The target is S-adenosylmethionine tRNA ribosyltransferase from Arthrobacter.

Target sequence: MPDHPSESELRAEILRIAEQRGPEKTLCPSDAARSIDGGTWRDLMPAARRLAFDLAAEGRVEVTQHGEGVDRDARGPIRIRWVGPPGSA

Starting nanobody, numbered sequentially rather than by an antibody scheme: QWQLVESGGGLVQAGGSLRLSCTASGFTVSTNNMGWYRQTAGNEREWVAFIYFGGEIVYADSVEGRFTISRDNAKNTVYLQMNSLKPEDTAVYYCAAQLRASPRSPYKPYWGQGTPVTVSS

All structures and binding outcomes here are predictions from modelled complexes, not measurements.

Q: What happens when the starting binder takes two replacements, Phe50 to Leu in CDR2 and Arg100 to Lys in CDR3?

A: The modelled interface is about the same, and the starting design is kept. Leu50 lies against target Pro85, as the phenyl ring did, and also reaches Gly84, while Lys100 preserves the salt bridge to target Glu62. Both seem to supply enough of the original chemistry.

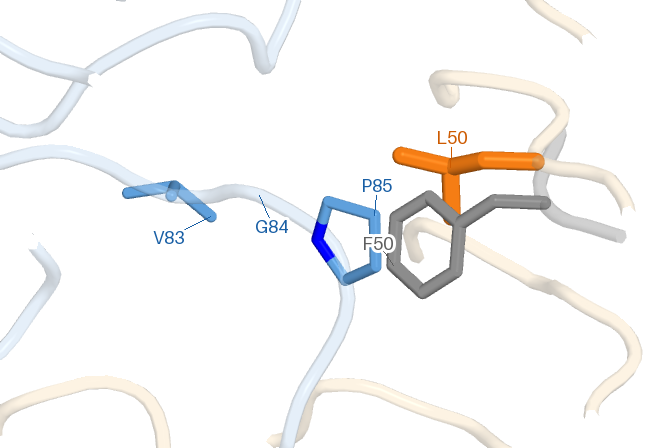
Phe50 to Leu near target Val83, Gly84 and Pro85, with the old side chain gray, the new one orange and the target residues blue. Only one of the repeated predictions is pictured each time, with dashes for its possible hydrogen bonds; the text follows the consensus of the predictions, so the two can differ.

Q: How does the starting design respond to Asn33 to Tyr in CDR1 and Gln98 to Leu in CDR3?

A: The modelled interface deteriorates. The original amides hydrogen-bond to the target backbone, Asn33 at Gly59 and Gln98 at Val83. Leucine's side chain cannot form such a bond, and tyrosine is much bulkier than asparagine. Either could matter, but the variant cannot be placed reliably enough to tell.

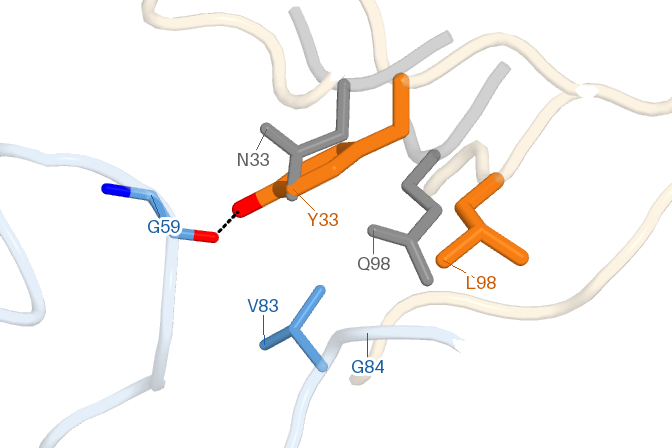
Asn33 to Tyr and Gln98 to Leu, with target Gly59, Val83 and Gly84.

Q: What about Tyr52 to Asp and Gly54 to Arg, both in CDR2?

A: The modelled interface deteriorates sharply, and no dependable pose emerges. Tyr52 originally rests against target Arg60 and Gly84, and Gly54 shares a backbone hydrogen bond with target Glu58. Aspartate removes a broad aromatic surface, while arginine may crowd a close approach between backbones.

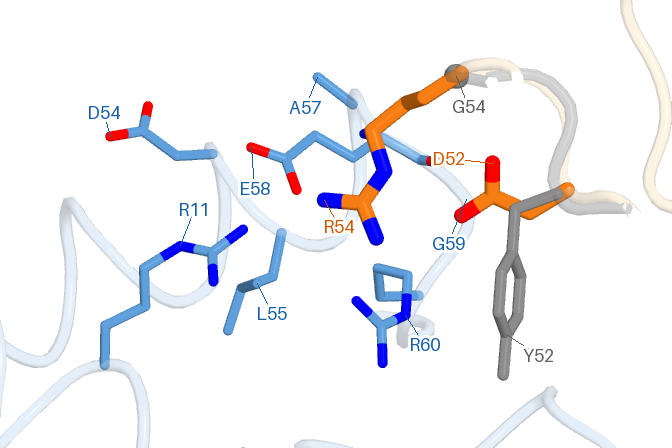
Tyr52 to Asp and Gly54 to Arg, overlaid near target Glu58, Gly59 and Arg60.

Q: What follows from Pro103 to Leu and Tyr107 to Asn in CDR3?

A: The modelled interface holds roughly level, so the starting design stays. Pro103 only grazes target Gly69, and leucine finds no lasting partner. Asn107 trades tyrosine's contact with target Glu62 for faint ones with Trp82, Val83 and Pro86. The binder's Arg100 loses its salt bridge, perhaps offset by a hydrogen bond from Gln98 to target Gly84 and contact between Pro109 and target Pro86.

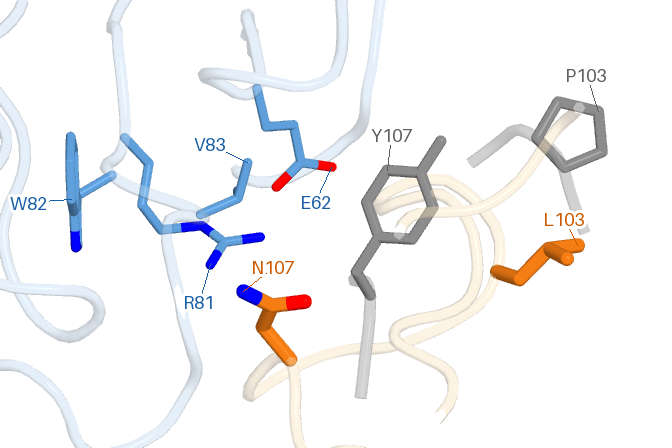
Tyr107 to Asn and Pro103 to Leu, with target Glu62, Trp82 and Val83.

Q: How does a variant with Gln98 to Tyr and Pro103 to Arg fare?

A: The modelled interface improves, making this the best design so far. Arg103 hydrogen-bonds to the backbone of target Gly69, which proline scarcely reached. Tyr98 gives up glutamine's hydrogen bond and only brushes target Val83 and Pro85. The new bond is a plausible source of the gain, though the two replacements are not tested separately.

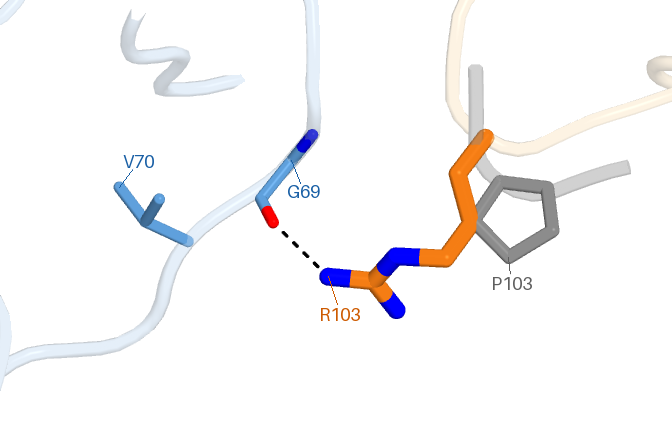
Pro103 to Arg beside target Gly69 and Val70.

Q: With Tyr98 and Arg103 carried forward, what do Phe53 to Lys in CDR2 and Ala101 to Val in CDR3 do?

A: They leave the modelled interface much as it was, and neither is kept. Lys53 lies along target Glu58 and Gly59 just as phenylalanine does, suggesting that this contact needs no ring. Position 101 has no consistent target contact with either side chain.

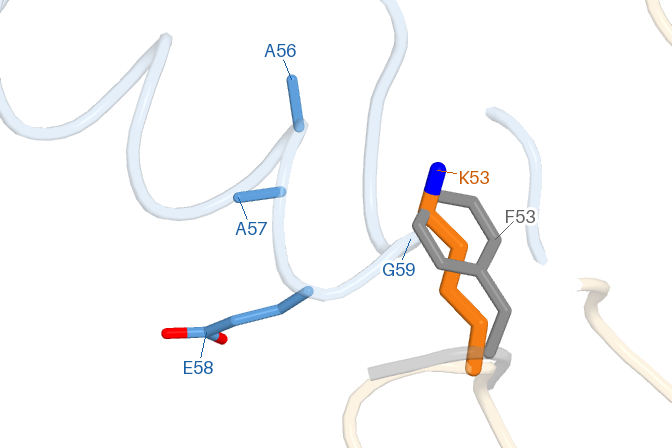
Phe53 to Lys alongside target Ala56, Ala57, Glu58 and Gly59.

Q: What is the effect of Glu56 to Trp in CDR2 together with Tyr98 to Ile?

A: There is little net change in the modelled interface, and the variant is set aside. Trp56 still leans on target Arg60 but loses glutamate's salt bridges to target Arg11 and Arg60, while Ile98 only skims target Val83. The binder shifts, losing several polar bonds as its Trp47 and Val58 gain contacts around target Pro85, Pro86 and Ser88. The extra packing may balance those losses.

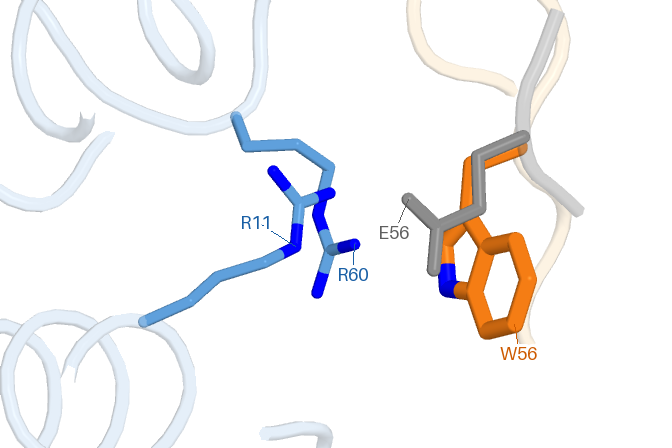
Glu56 to Trp near target Arg11 and Arg60.

Q: What if Phe53 to Lys is paired with Tyr98 to Gly?

A: The modelled interface improves, and both replacements join Arg103 in the best design so far. Lys53 retains the contacts with target Glu58 and Gly59, and Gly98 drops tyrosine's marginal ones. Elsewhere, binder Asn33, Trp47 and Tyr52 gain packing against target Gly59, Pro86 and Pro85, respectively. Since Lys53 made little difference alongside Val101, removing bulk at position 98 may be what lets the binder settle, although no variant isolates this.

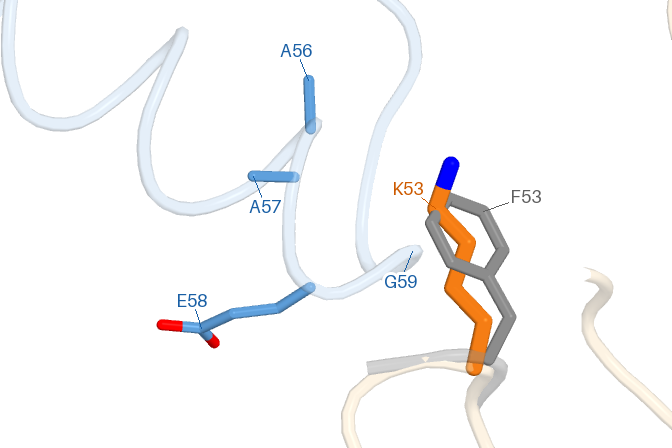
Phe53 to Lys against the target stretch from Ala56 to Gly59.

Q: Starting from this design, what comes of Tyr52 to Asp and Tyr107 to Asn?

A: The modelled interface deteriorates severely, with no trustworthy placement of the binder. In the best design so far, Tyr52 touches target Gly59, Arg60, Gly84 and Pro85 and hydrogen-bonds to Ser88, while Tyr107 covers target Glu62 and Val83. Asn107 was tolerated in an earlier pairing, so suspicion falls on Asp52, which is probably too small and polar to span two target loops.

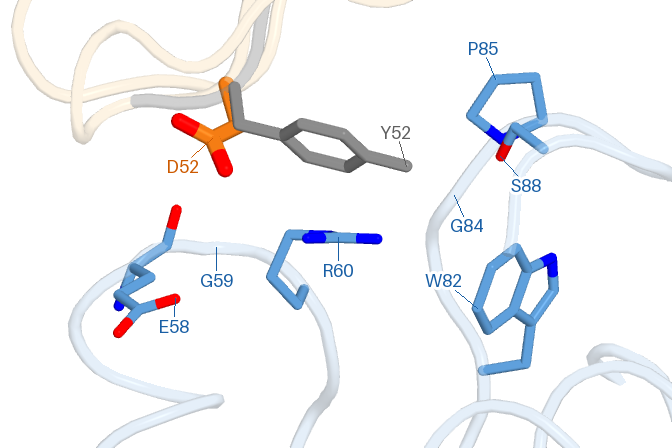
Tyr52 to Asp, overlaid among target Gly59, Arg60, Gly84, Pro85 and Ser88.

Q: How do Gly54 to Asn and Glu56 to Asp compare with the best design so far?

A: The modelled interface is essentially unchanged, and the pair is not adopted. Asn54 keeps the backbone hydrogen bond to target Glu58 and adds some packing there, so glycine appears dispensable. Asp56 behaves like glutamate, forming a salt bridge with target Arg60 while sitting near the like charge of target Glu58.

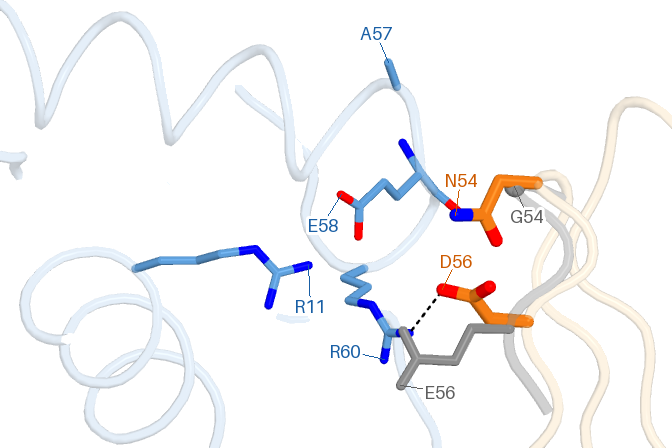
Glu56 to Asp and Gly54 to Asn, with target Arg11, Glu58 and Arg60.

Q: What results from Phe50 to Tyr and, in CDR3, Arg104 to Lys?

A: The modelled interface deteriorates, although both replacements are conservative. Tyr50 still meets target Pro85, and Lys104 still meets target Glu68. The framework residue Trp47 loses its packing against target Pro86, but the contacts at the replaced positions do not explain the decline.

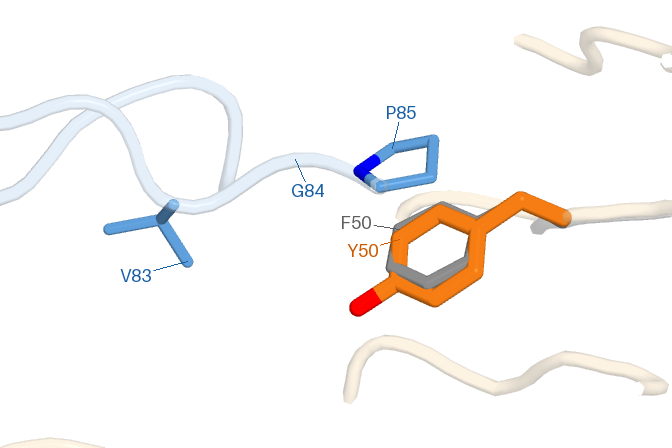
Phe50 to Tyr next to target Val83, Gly84 and Pro85.

Q: And Phe50 to Met combined with Tyr107 to Asp?

A: The modelled interface deteriorates greatly. Asp107 makes a backbone hydrogen bond to target Glu62, but puts a negative charge beside it where a ring used to lie. Met50 spreads from target Pro85 onto Gly84 and Pro86. The binder moves, and although its Asn33 and Tyr37 now reach target Pro86, Trp47 loses its hold on target Pro86 and Ser88. Charge repulsion and the lost tryptophan contacts may both contribute.

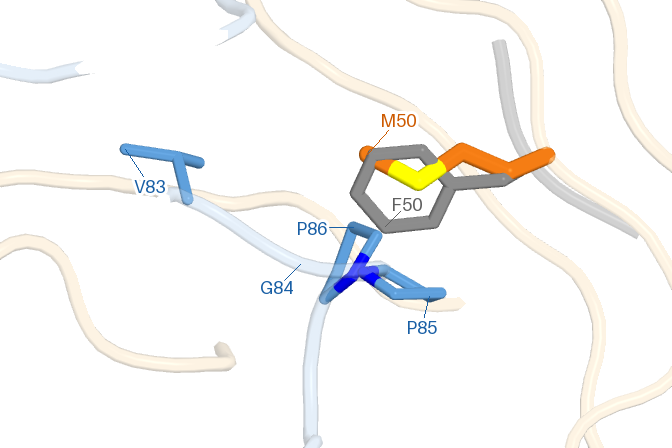
Phe50 to Met with target Val83, Gly84, Pro85 and Pro86.

Q: What does a variant with Glu56 to Ser and Arg104 to Gly show?

A: Its modelled interface deteriorates. Ser56 has no persistent contact to replace the salt bridge with target Arg60. Gly104 hardly reaches target Gly67 and Glu68, whereas arginine lay against Glu68. Each replacement removes a charge that complements the nearby target surface, a likely cost at either site.

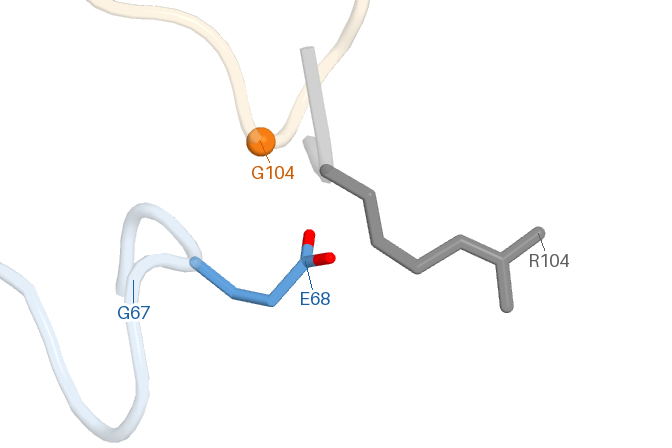
Arg104 to Gly near target Gly67 and Glu68.

Q: What happens with Phe50 to Leu and Tyr52 to Leu?

A: A large deterioration of the modelled interface follows. Leu50 maintains contact with target Pro85, but of tyrosine's partners Leu52 retains only target Arg60. The pose changes, and binder Trp47 loses contacts with target Pro85, Pro86 and Ser88. Because Leu50 was tolerated in the first variant, the loss of Tyr52 is the likelier cause, suggesting that hydrophobicity alone is not enough there.

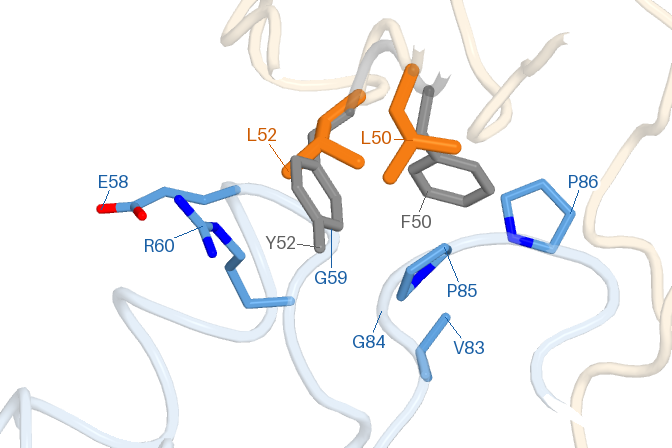
Tyr52 to Leu and Phe50 to Leu, with target Gly59, Arg60, Gly84 and Pro85.

Q: How does the design respond to Glu56 to Arg and Val58 to Gly in CDR2?

A: The modelled interface deteriorates steeply. Arg56 turns the attraction to target Arg60 into a meeting of positive charges, and Gly58 loses valine's contact with target Ser88. Binder Trp47 also lets go of target Pro86. New backbone hydrogen bonds from Tyr107 to target Glu62 and Arg81 apparently cannot compensate.

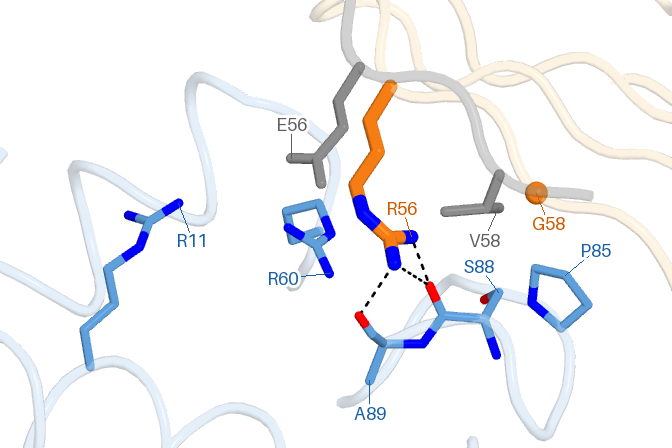
Glu56 to Arg and Val58 to Gly, with target Arg11, Arg60, Pro85 and Ser88.

Q: What about Glu56 to Asp with Pro109 to Thr in CDR3?

A: The modelled interface improves, and this becomes the best design so far. Asp56 keeps the salt bridge to target Arg60 and remains near target Glu58, while neither residue at position 109 steadily touches the target. The gains lie elsewhere: Lys53 reaches target Ala57, and Arg100 and Arg103 settle against target Gly69. Asp56 brought no gain alongside Asn54, so replacing the proline may help CDR3 adjust, but that remains an inference.

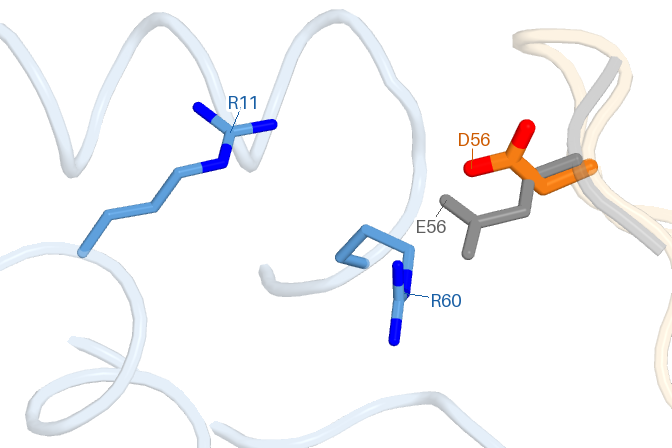
Glu56 to Asp beside target Arg11 and Arg60.

Q: With Asp56 and Thr109 retained, what do Tyr52 to Ile and Tyr107 to Val do?

A: The modelled interface deteriorates drastically, leaving the binder's position uncertain. Isoleucine cannot reproduce the hydrogen bond from Tyr52 to target Ser88 and probably covers less of the surrounding loops. Valine likewise offers less surface to target Glu62 and Val83. Their separate effects are unknown.

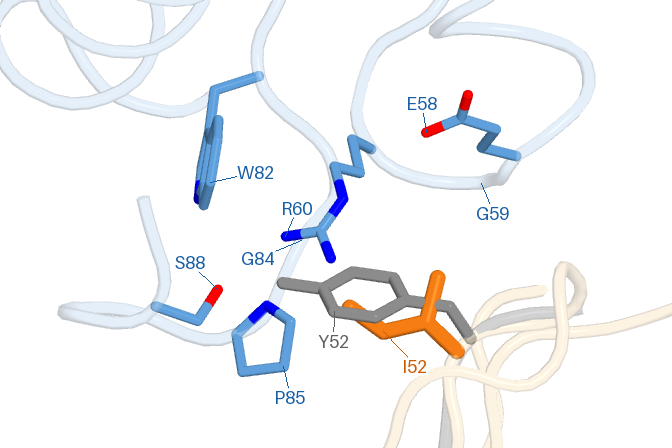
Tyr52 to Ile among target Gly59, Arg60, Gly84, Pro85 and Ser88.

The best design overall carries Phe53 to Lys, Glu56 to Asp, Gln98 to Gly, Pro103 to Arg and Pro109 to Thr. Its modelled interface is greatly improved over the start and is predicted with moderate confidence.

Final sequence: QWQLVESGGGLVQAGGSLRLSCTASGFTVSTNNMGWYRQTAGNEREWVAFIYKGGDIVYADSVEGRFTISRDNAKNTVYLQMNSLKPEDTAVYYCAAGLRASRRSPYKTYWGQGTPVTVSS

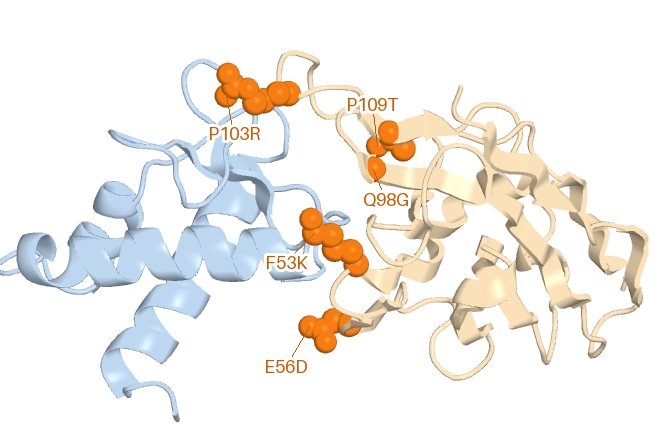
The whole final complex, with the target pale blue, the binder pale orange and the side chains that differ from the start as orange spheres.

The predictions favor a binder that holds the target's Gly84 to Ser88 loop with Trp47, Phe50 and Tyr52, supported by Val58. Tyr52 also reaches target Gly59 and Arg60, and every variant replacing it fares far worse, though always with a second replacement. Leucine can be tolerated at position 50. Around target Glu58 and Gly59, the favored design uses Asn33, Lys53 and Gly54 to hydrogen-bond to the target backbone.

The predictions also favor complementary charges: an acid at binder position 56 facing target Arg60, and arginines at 100, 103 and 104 facing target Glu62 and Glu68. Tyr107 adds packing, while Gly98 and Thr109 may help indirectly. The changes to avoid, each seen only in paired replacements, are a smaller nonaromatic residue at binder position 52, a positive charge at 56, a negative charge at 107, and removal of the side chain at 58 or 104.